Engineer: The target is a TfoX C-terminal domain-containing protein from Planctomycetota: MPDDCTPIAQLRNLGVACERDLNAVQIYTLGDIKELGIEKTFEVLMLGRIARGARHRNGGGTTFNAVYLYALYGAVHDIDWRAIPDVKKSRFKELTARMRKEHGS

The starting nanobody, numbered sequentially like the target, is: QVQLVESGGGLVQAGGSLRLSCAASGITDSILSMGWYRQAPGKERELVAGIIIKYDVTYYADSVKGRFTISRDNAKNTVYLQMNSLKPEDTAVYYCAAILQSNPDKQYWGQGTQVTVSS

Co-folded model of the target and the binder:
Amino acid sequence: MPDDCTPIAQLRNLGVACERDLNAVQIYTLGDIKELGIEKTFEVLMLGRIARGARHRNGGGTTFNAVYLYALYGAVHDIDWRAIPDVKKSRFKELTARMRKEHGS
Amino acid sequence: QVQLVESGGGLVQAGGSLRLSCAASGITDSILSMGWYRQAPGKERELVAGIIIKYDVTYYADSVKGRFTISRDNAKNTVYLQMNSLKPEDTAVYYCAAILQSNPDKQYWGQGTQVTVSS
């Protein structure tokens, strides 16, 4: 299991692109994610991408994508994002739908 | 009408400081972010610093990190950019920008304020 000082890009499911985006909003380590919480980290990540104009880096349609929540959950629990519990996937889909509505989609 | 009004630009010697202000008015829905961009002659407009209002989260271009500080007035739709240790390469027109929560694809812009850093 990675420790709380582990940099973002060394966490399961997350890579250098995600690390760059999170570092831009001053989230650097697993400990920072745990302190802020997965849901707030996700929203800060997405809002930060929107604010910096980076939302099209991987192509269109990436804003508030629930897969990022799966990835963050898996990074915290050291689980592949495809294998997180179905009840969590359902909750994350509801949450991201609400966030898209709140942010004009 | 959304309006963004910048102030505080001017001429300063290298190593000096300036503080920019941007006041937003005509805002009818929540602001997602406010921030600063700059454009030097012959260059594209580039991000300098910004703040995500919901979480008070700041972000900075690498070239200004540690030298510039963005802040906001909690009671007003106003952001400030404290610019320290200014360099000649910081010379540009500085634009305030805002993104509203209801339409994040549209950026609102101020008219800009000139910052000139002499060597």

Analyst: Every structure and binding outcome here comes from computational prediction rather than measurement.

Engineer: True or false: I52L/Y55W/D105P strengthens binding to the target.

Analyst: False; predicted binding gets much weaker, with no reliable pose. In the starting CDR2, I52 rests against target L47, while Y55 lies against target K40, E43, V44 and L47 and hydrogen-bonds to E43. CDR3's D105 only grazes target R55. Tryptophan is bulkier and lacks tyrosine's hydroxyl, but any of the three substitutions could be responsible.

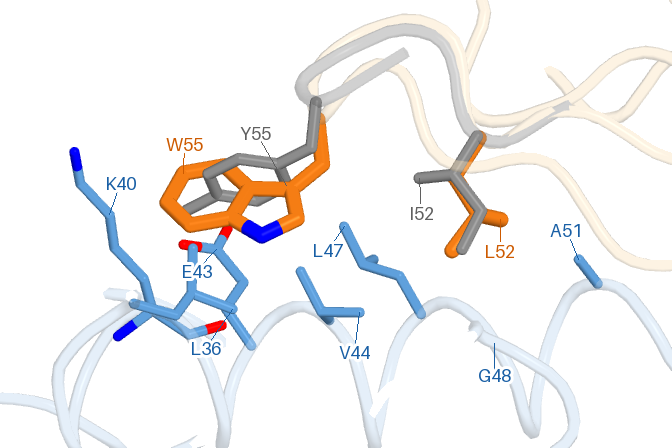
Y55W and I52L laid onto the earlier pose near target E43, V44 and L47, with old side chains gray, new ones orange and target residues blue. These views use one predicted model apiece and draw its polar contacts as dashes; some don't hold up in repeat predictions, and the text doesn't count them.

Engineer: Could Y55L/Y59E/S102T boost binding?

Analyst: No, it is predicted to reduce binding sharply, and no dependable complex emerges. Both CDR2 tyrosines go, including Y59, which lay against target A51 and R52. Losing two rings probably matters more than altering CDR3's S102, which only brushes target G104.

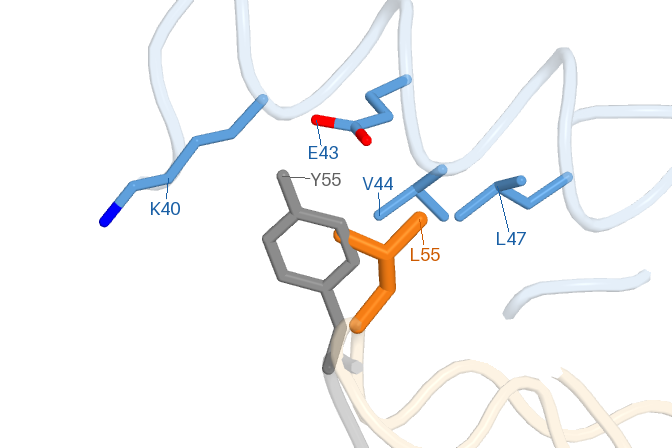
Y55L laid onto the earlier pose beside target K40, E43, V44 and L47.

Engineer: Would I99T be a step backward?

Analyst: Yes, predicted binding worsens greatly, and the binder's placement becomes uncertain. I99 in CDR3 sits against target I50 and A51. Threonine is smaller and polar, so it probably covers that nonpolar patch poorly.

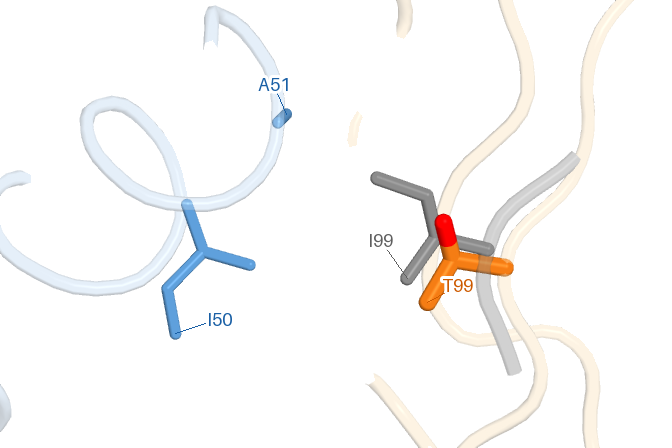
I99T laid onto the earlier pose beside target I50 and A51.

Engineer: True or false: I52W strengthens binding.

Analyst: False; modelled binding is far weaker, without a trustworthy pose. The large indole may not fit where isoleucine meets target L47.

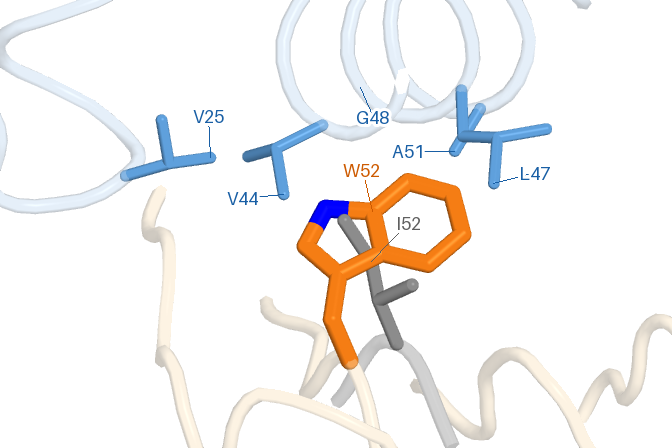
I52W near target V44, L47 and G48.

Engineer: Could I52Y/Y55V improve binding?

Analyst: No, a steep loss is predicted, and the pose is unresolved. A ring might crowd position 52, while valine at 55 offers less surface and no side-chain hydrogen bond to target E43. Their effects can't be separated.

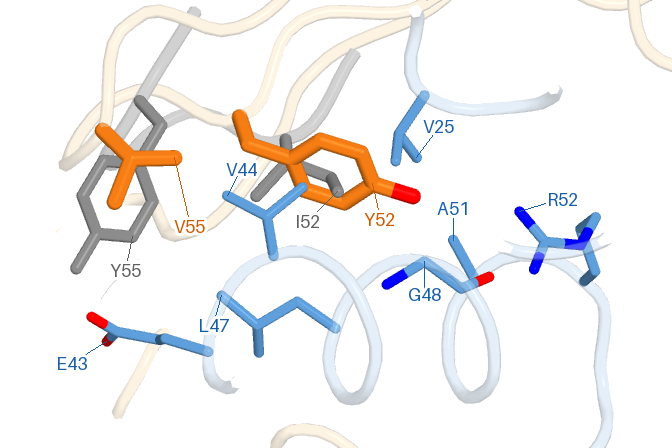
I52Y and Y55V near target E43, V44 and L47.

Engineer: Would I99N/S102A set the binder back?

Analyst: Yes, a long way in the prediction, which finds no convincing arrangement. Like threonine, asparagine brings polarity to target I50 and A51. That is the likelier cause, though S102A isn't cleared.

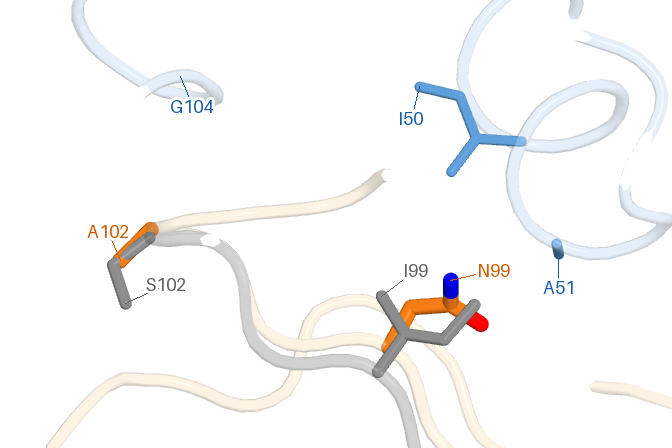
S102A and I99N near target I50, A51 and G104.

Engineer: True or false: I52Y/Y55S/Y59K tightens binding.

Analyst: False; computed binding falls heavily, with no reliable pose. CDR2 residues facing the target's L47 to R52 stretch change together, and lysine could put a positive charge near target R52. No one substitution can be blamed.

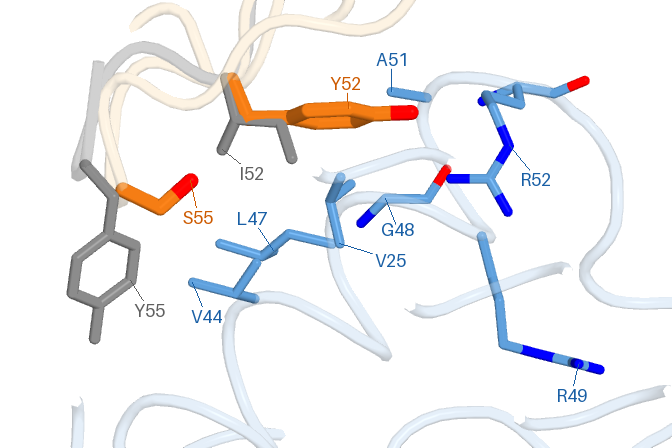
I52Y and Y55S laid onto the earlier pose near target V44, L47 and G48.

Engineer: Could I52W/T58N/I99M boost binding?

Analyst: No, it is expected to weaken binding greatly, and the pose is left in doubt. CDR2's T58 hydrogen-bonds to target Q26 through both backbone and side chain. Since I52W alone does comparable damage, this says little about asparagine at 58 or methionine at 99.

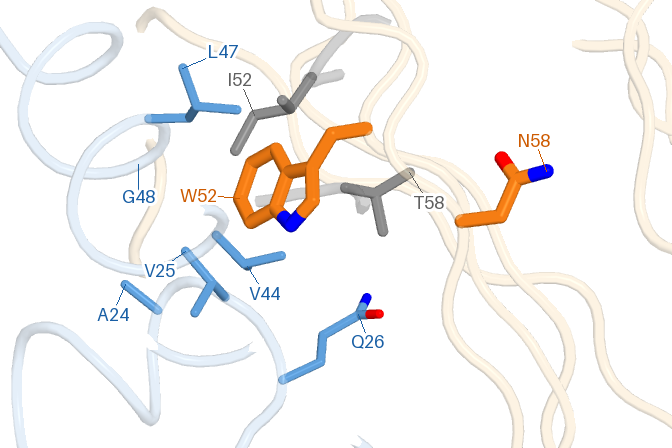
I52W and T58N near target V25, Q26 and L47.

Engineer: Would S102R be a step backward?

Analyst: No, it's a predicted step forward and becomes the best design so far. Serine only brushed target G104, whereas arginine also reaches target K101 and E102. Attraction to that glutamate may help, but such faint contacts don't establish the cause.

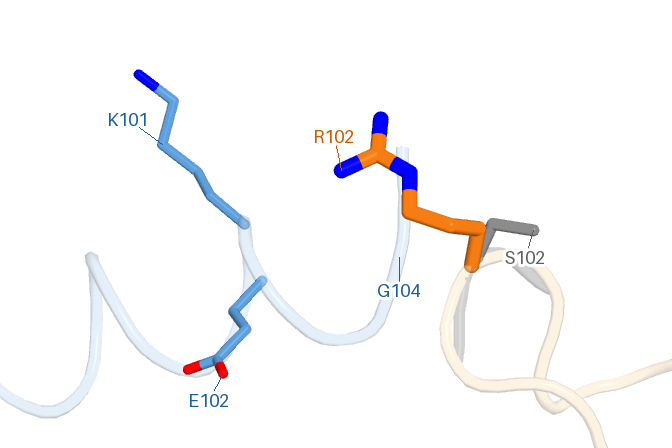
S102R near target K101, E102 and G104.

Engineer: True or false: adding Y59H strengthens binding.

Analyst: False; predicted binding gets much weaker. Histidine meets target V25 instead of A51 and R52. The binder also loses the contact between CDR1's L32 and target I50, and a salt bridge from D105 to target R55. Tyrosine's larger ring may help seat the whole binder.

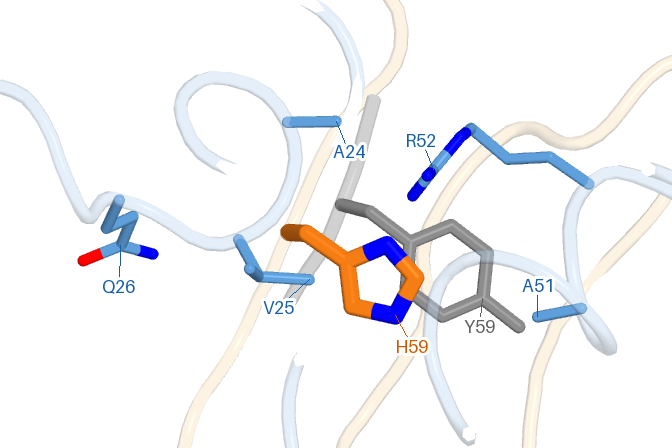
Y59H among target V25, A51 and R52.

Engineer: Could Q101N/Q107R boost binding?

Analyst: Yes, it is predicted to, and both substitutions join S102R in the best design so far. In CDR3, Q101 lay against target E102 and H103 and hydrogen-bonded to the E102 backbone; the shorter asparagine only skims them. But R107 hydrogen-bonds to the backbone of target I50 and A51, where glutamine had no lasting contact, and binder P104 gains contact with I50. Arginine suits exposed carbonyls near a helix end, which may explain the gain, though it isn't tested alone.

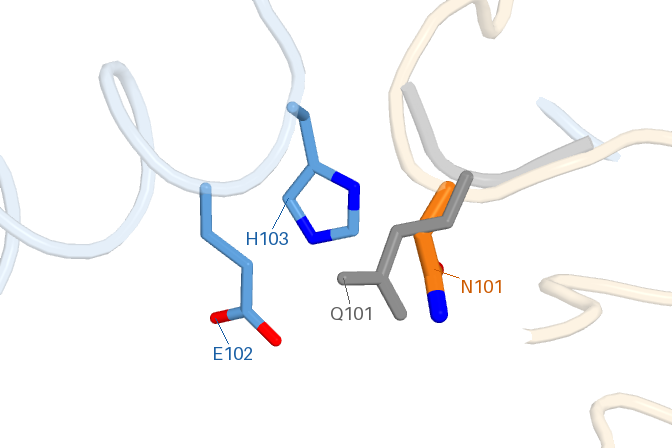
Q101N beside target E102 and H103.

Engineer: Would I52E be a step backward?

Analyst: Yes, modelled binding worsens markedly. Glutamate still touches target L47, as binder K54 now does, but T58 loses a hydrogen bond to target Q26. A charge is probably costly in this nonpolar spot, which seems sensitive to both shape and polarity.

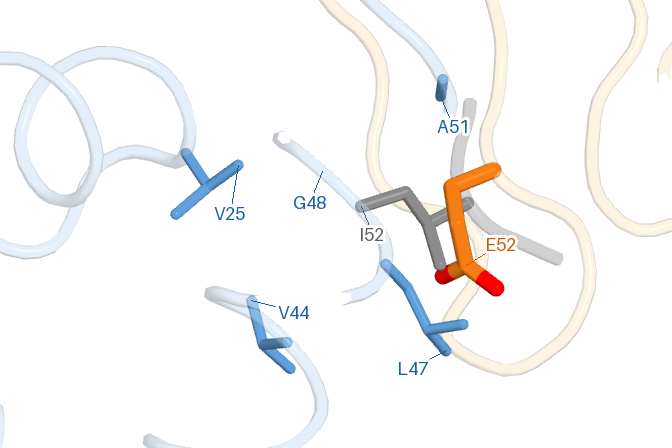
I52E near target V44, L47 and G48.

Engineer: True or false: N101S strengthens binding.

Analyst: False; predicted binding is essentially unchanged, so N101 stays. Serine skims target E102 and H103 as asparagine does, and also G104. Such light contact may leave little to choose between small polar residues.

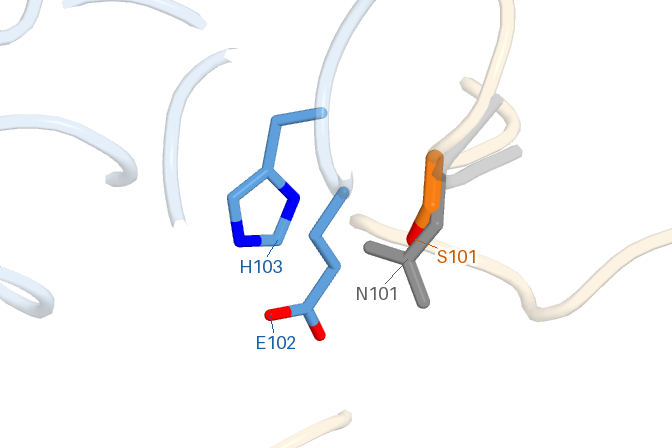
N101S beside target E102 and H103.

Engineer: Could Y55L alone improve binding?

Analyst: No, computed binding drops considerably. Leucine keeps contact with target E43, V44 and L47 but loses K40 and the E43 hydrogen bond. Binder Y59 gains a hydrogen bond to the target's A51 backbone, yet L32 loses its packing with target L47, K54 its packing with E43, and T58 a hydrogen bond to Q26. Tyrosine's reach and hydroxyl both seem useful.

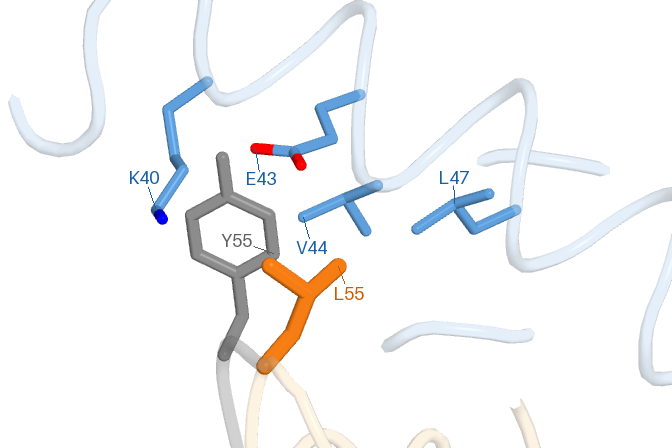
Y55L beside target K40, E43, V44 and L47.

Engineer: Would K54Y/V57P set the binder back?

Analyst: Yes, the predicted loss is large. In CDR2, tyrosine trades K54's salt bridge to target E43 for a hydrogen bond and adds contact with target L47. Proline keeps valine's contacts with target V25 and V44. However, binder Y55 comes away from E43 and V44. The lost charge or a proline-constrained backbone could be responsible.

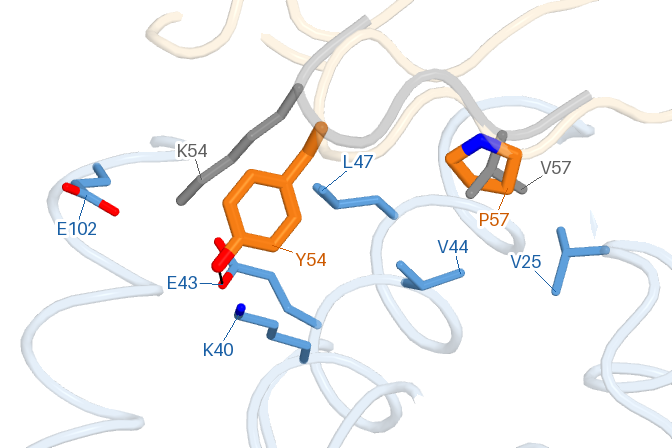
K54Y and V57P near target V25, E43, V44 and L47.

Engineer: True or false: D29F/I53V/T58S strengthens binding.

Analyst: True, predicted binding improves, and all three carry into the best design so far. Positions 29 in CDR1 and 53 in CDR2 have no persistent target contact before or after. Serine keeps only the backbone hydrogen bond to target Q26. Elsewhere, binder I52 gains contact with target G48, and R102 forms a backbone-to-backbone hydrogen bond with target H103. The loops may settle better, but no single substitution earns the credit.

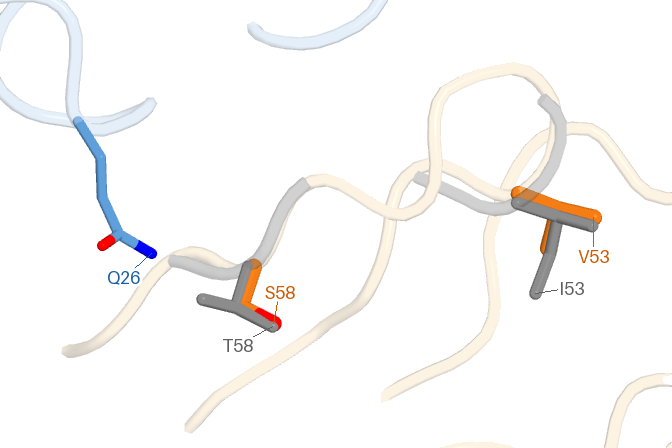
T58S and I53V, with target Q26.

Engineer: Could L32R/V57I/Y59H boost binding?

Analyst: No, a severe drop is expected, with no dependable pose. Arginine brings charge where L32 met target L47 and I50, and isoleucine adds bulk by target V25 and V44. Y59H was already costly alone, so the other two are hard to judge.

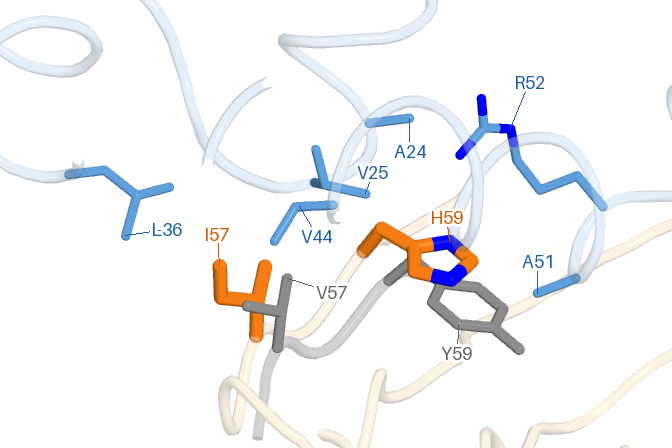
Y59H and V57I near target V25, V44, A51 and R52.

Engineer: Would S33E be a step backward?

Analyst: Yes, predicted binding worsens drastically, and the pose becomes unreliable. S33 in CDR1 only grazes target A51, but there may be no room there for a longer, charged side chain.

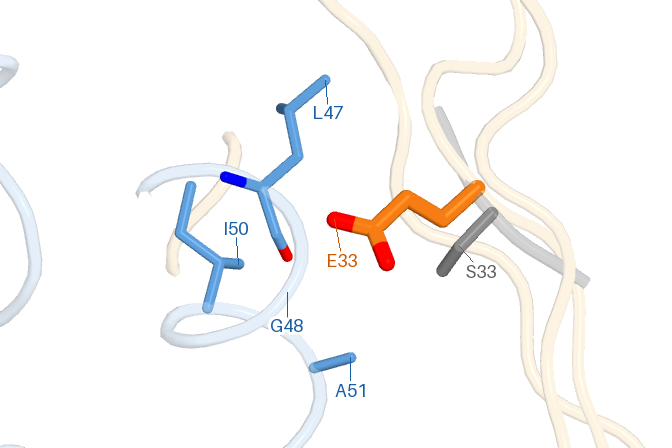
S33E near target L47, I50 and A51.

Engineer: True or false: S58T/Y59T/R102P strengthens binding.

Analyst: False; computed binding is much weaker. T58 restores the second hydrogen bond to target Q26, but T59 leaves target A51 and R52 and hydrogen-bonds to the A24 backbone. Proline, which has no backbone NH, loses R102's hydrogen bond to target H103. Binder I52 and N101 also lose their packing with target G48 and H103, respectively. The changes at 59 and 102 are both plausible causes.

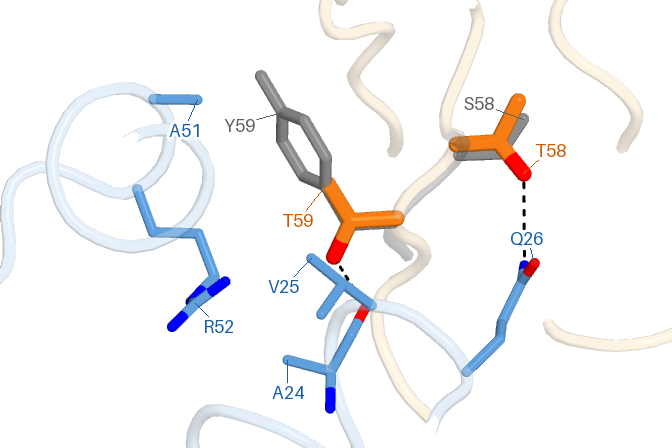
Y59T and S58T near target A24, Q26, A51 and R52.

Engineer: Which design is best overall?

Analyst: The one carrying D29F/I53V/T58S/Q101N/S102R/Q107R. It is predicted to bind far better than the start, with a confidently modelled interface: QVQLVESGGGLVQAGGSLRLSCAASGITFSILSMGWYRQAPGKERELVAGIIVKYDVSYYADSVKGRFTISRDNAKNTVYLQMNSLKPEDTAVYYCAAILNRNPDKRYWGQGTQVTVSS

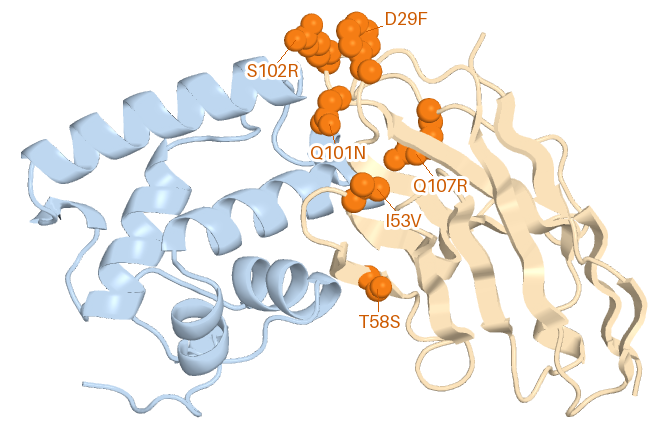
The whole final complex, with the target pale blue, the binder pale orange and side chains that differ from the start as orange spheres.

Engineer: What does this target want from a binder?

Analyst: The predictions favor close nonpolar cover for the target helix bearing V44, L47, I50 and A51, supplied by binder L32, I52, V57, I99 and P104. They favor tyrosine at 55, spanning target K40 to L47 and hydrogen-bonding to E43, and at 59, against target A51 and R52, a residue that the binder's framework L47 also meets.

Around that core, the best design has K54 pairing with target E43 and E102, S58's backbone bonding to target Q26, and R107 bonding to the target's I50 and A51 backbone. Near target H103, the predictions favor arginine at 102 and accept asparagine or serine at 101.

They argue against bulk or negative charge at 52, glutamate at 33, polar residues at 99, and smaller replacements for Y55 or Y59. The modelled gains come from changes at the margins that leave the core side chains in place.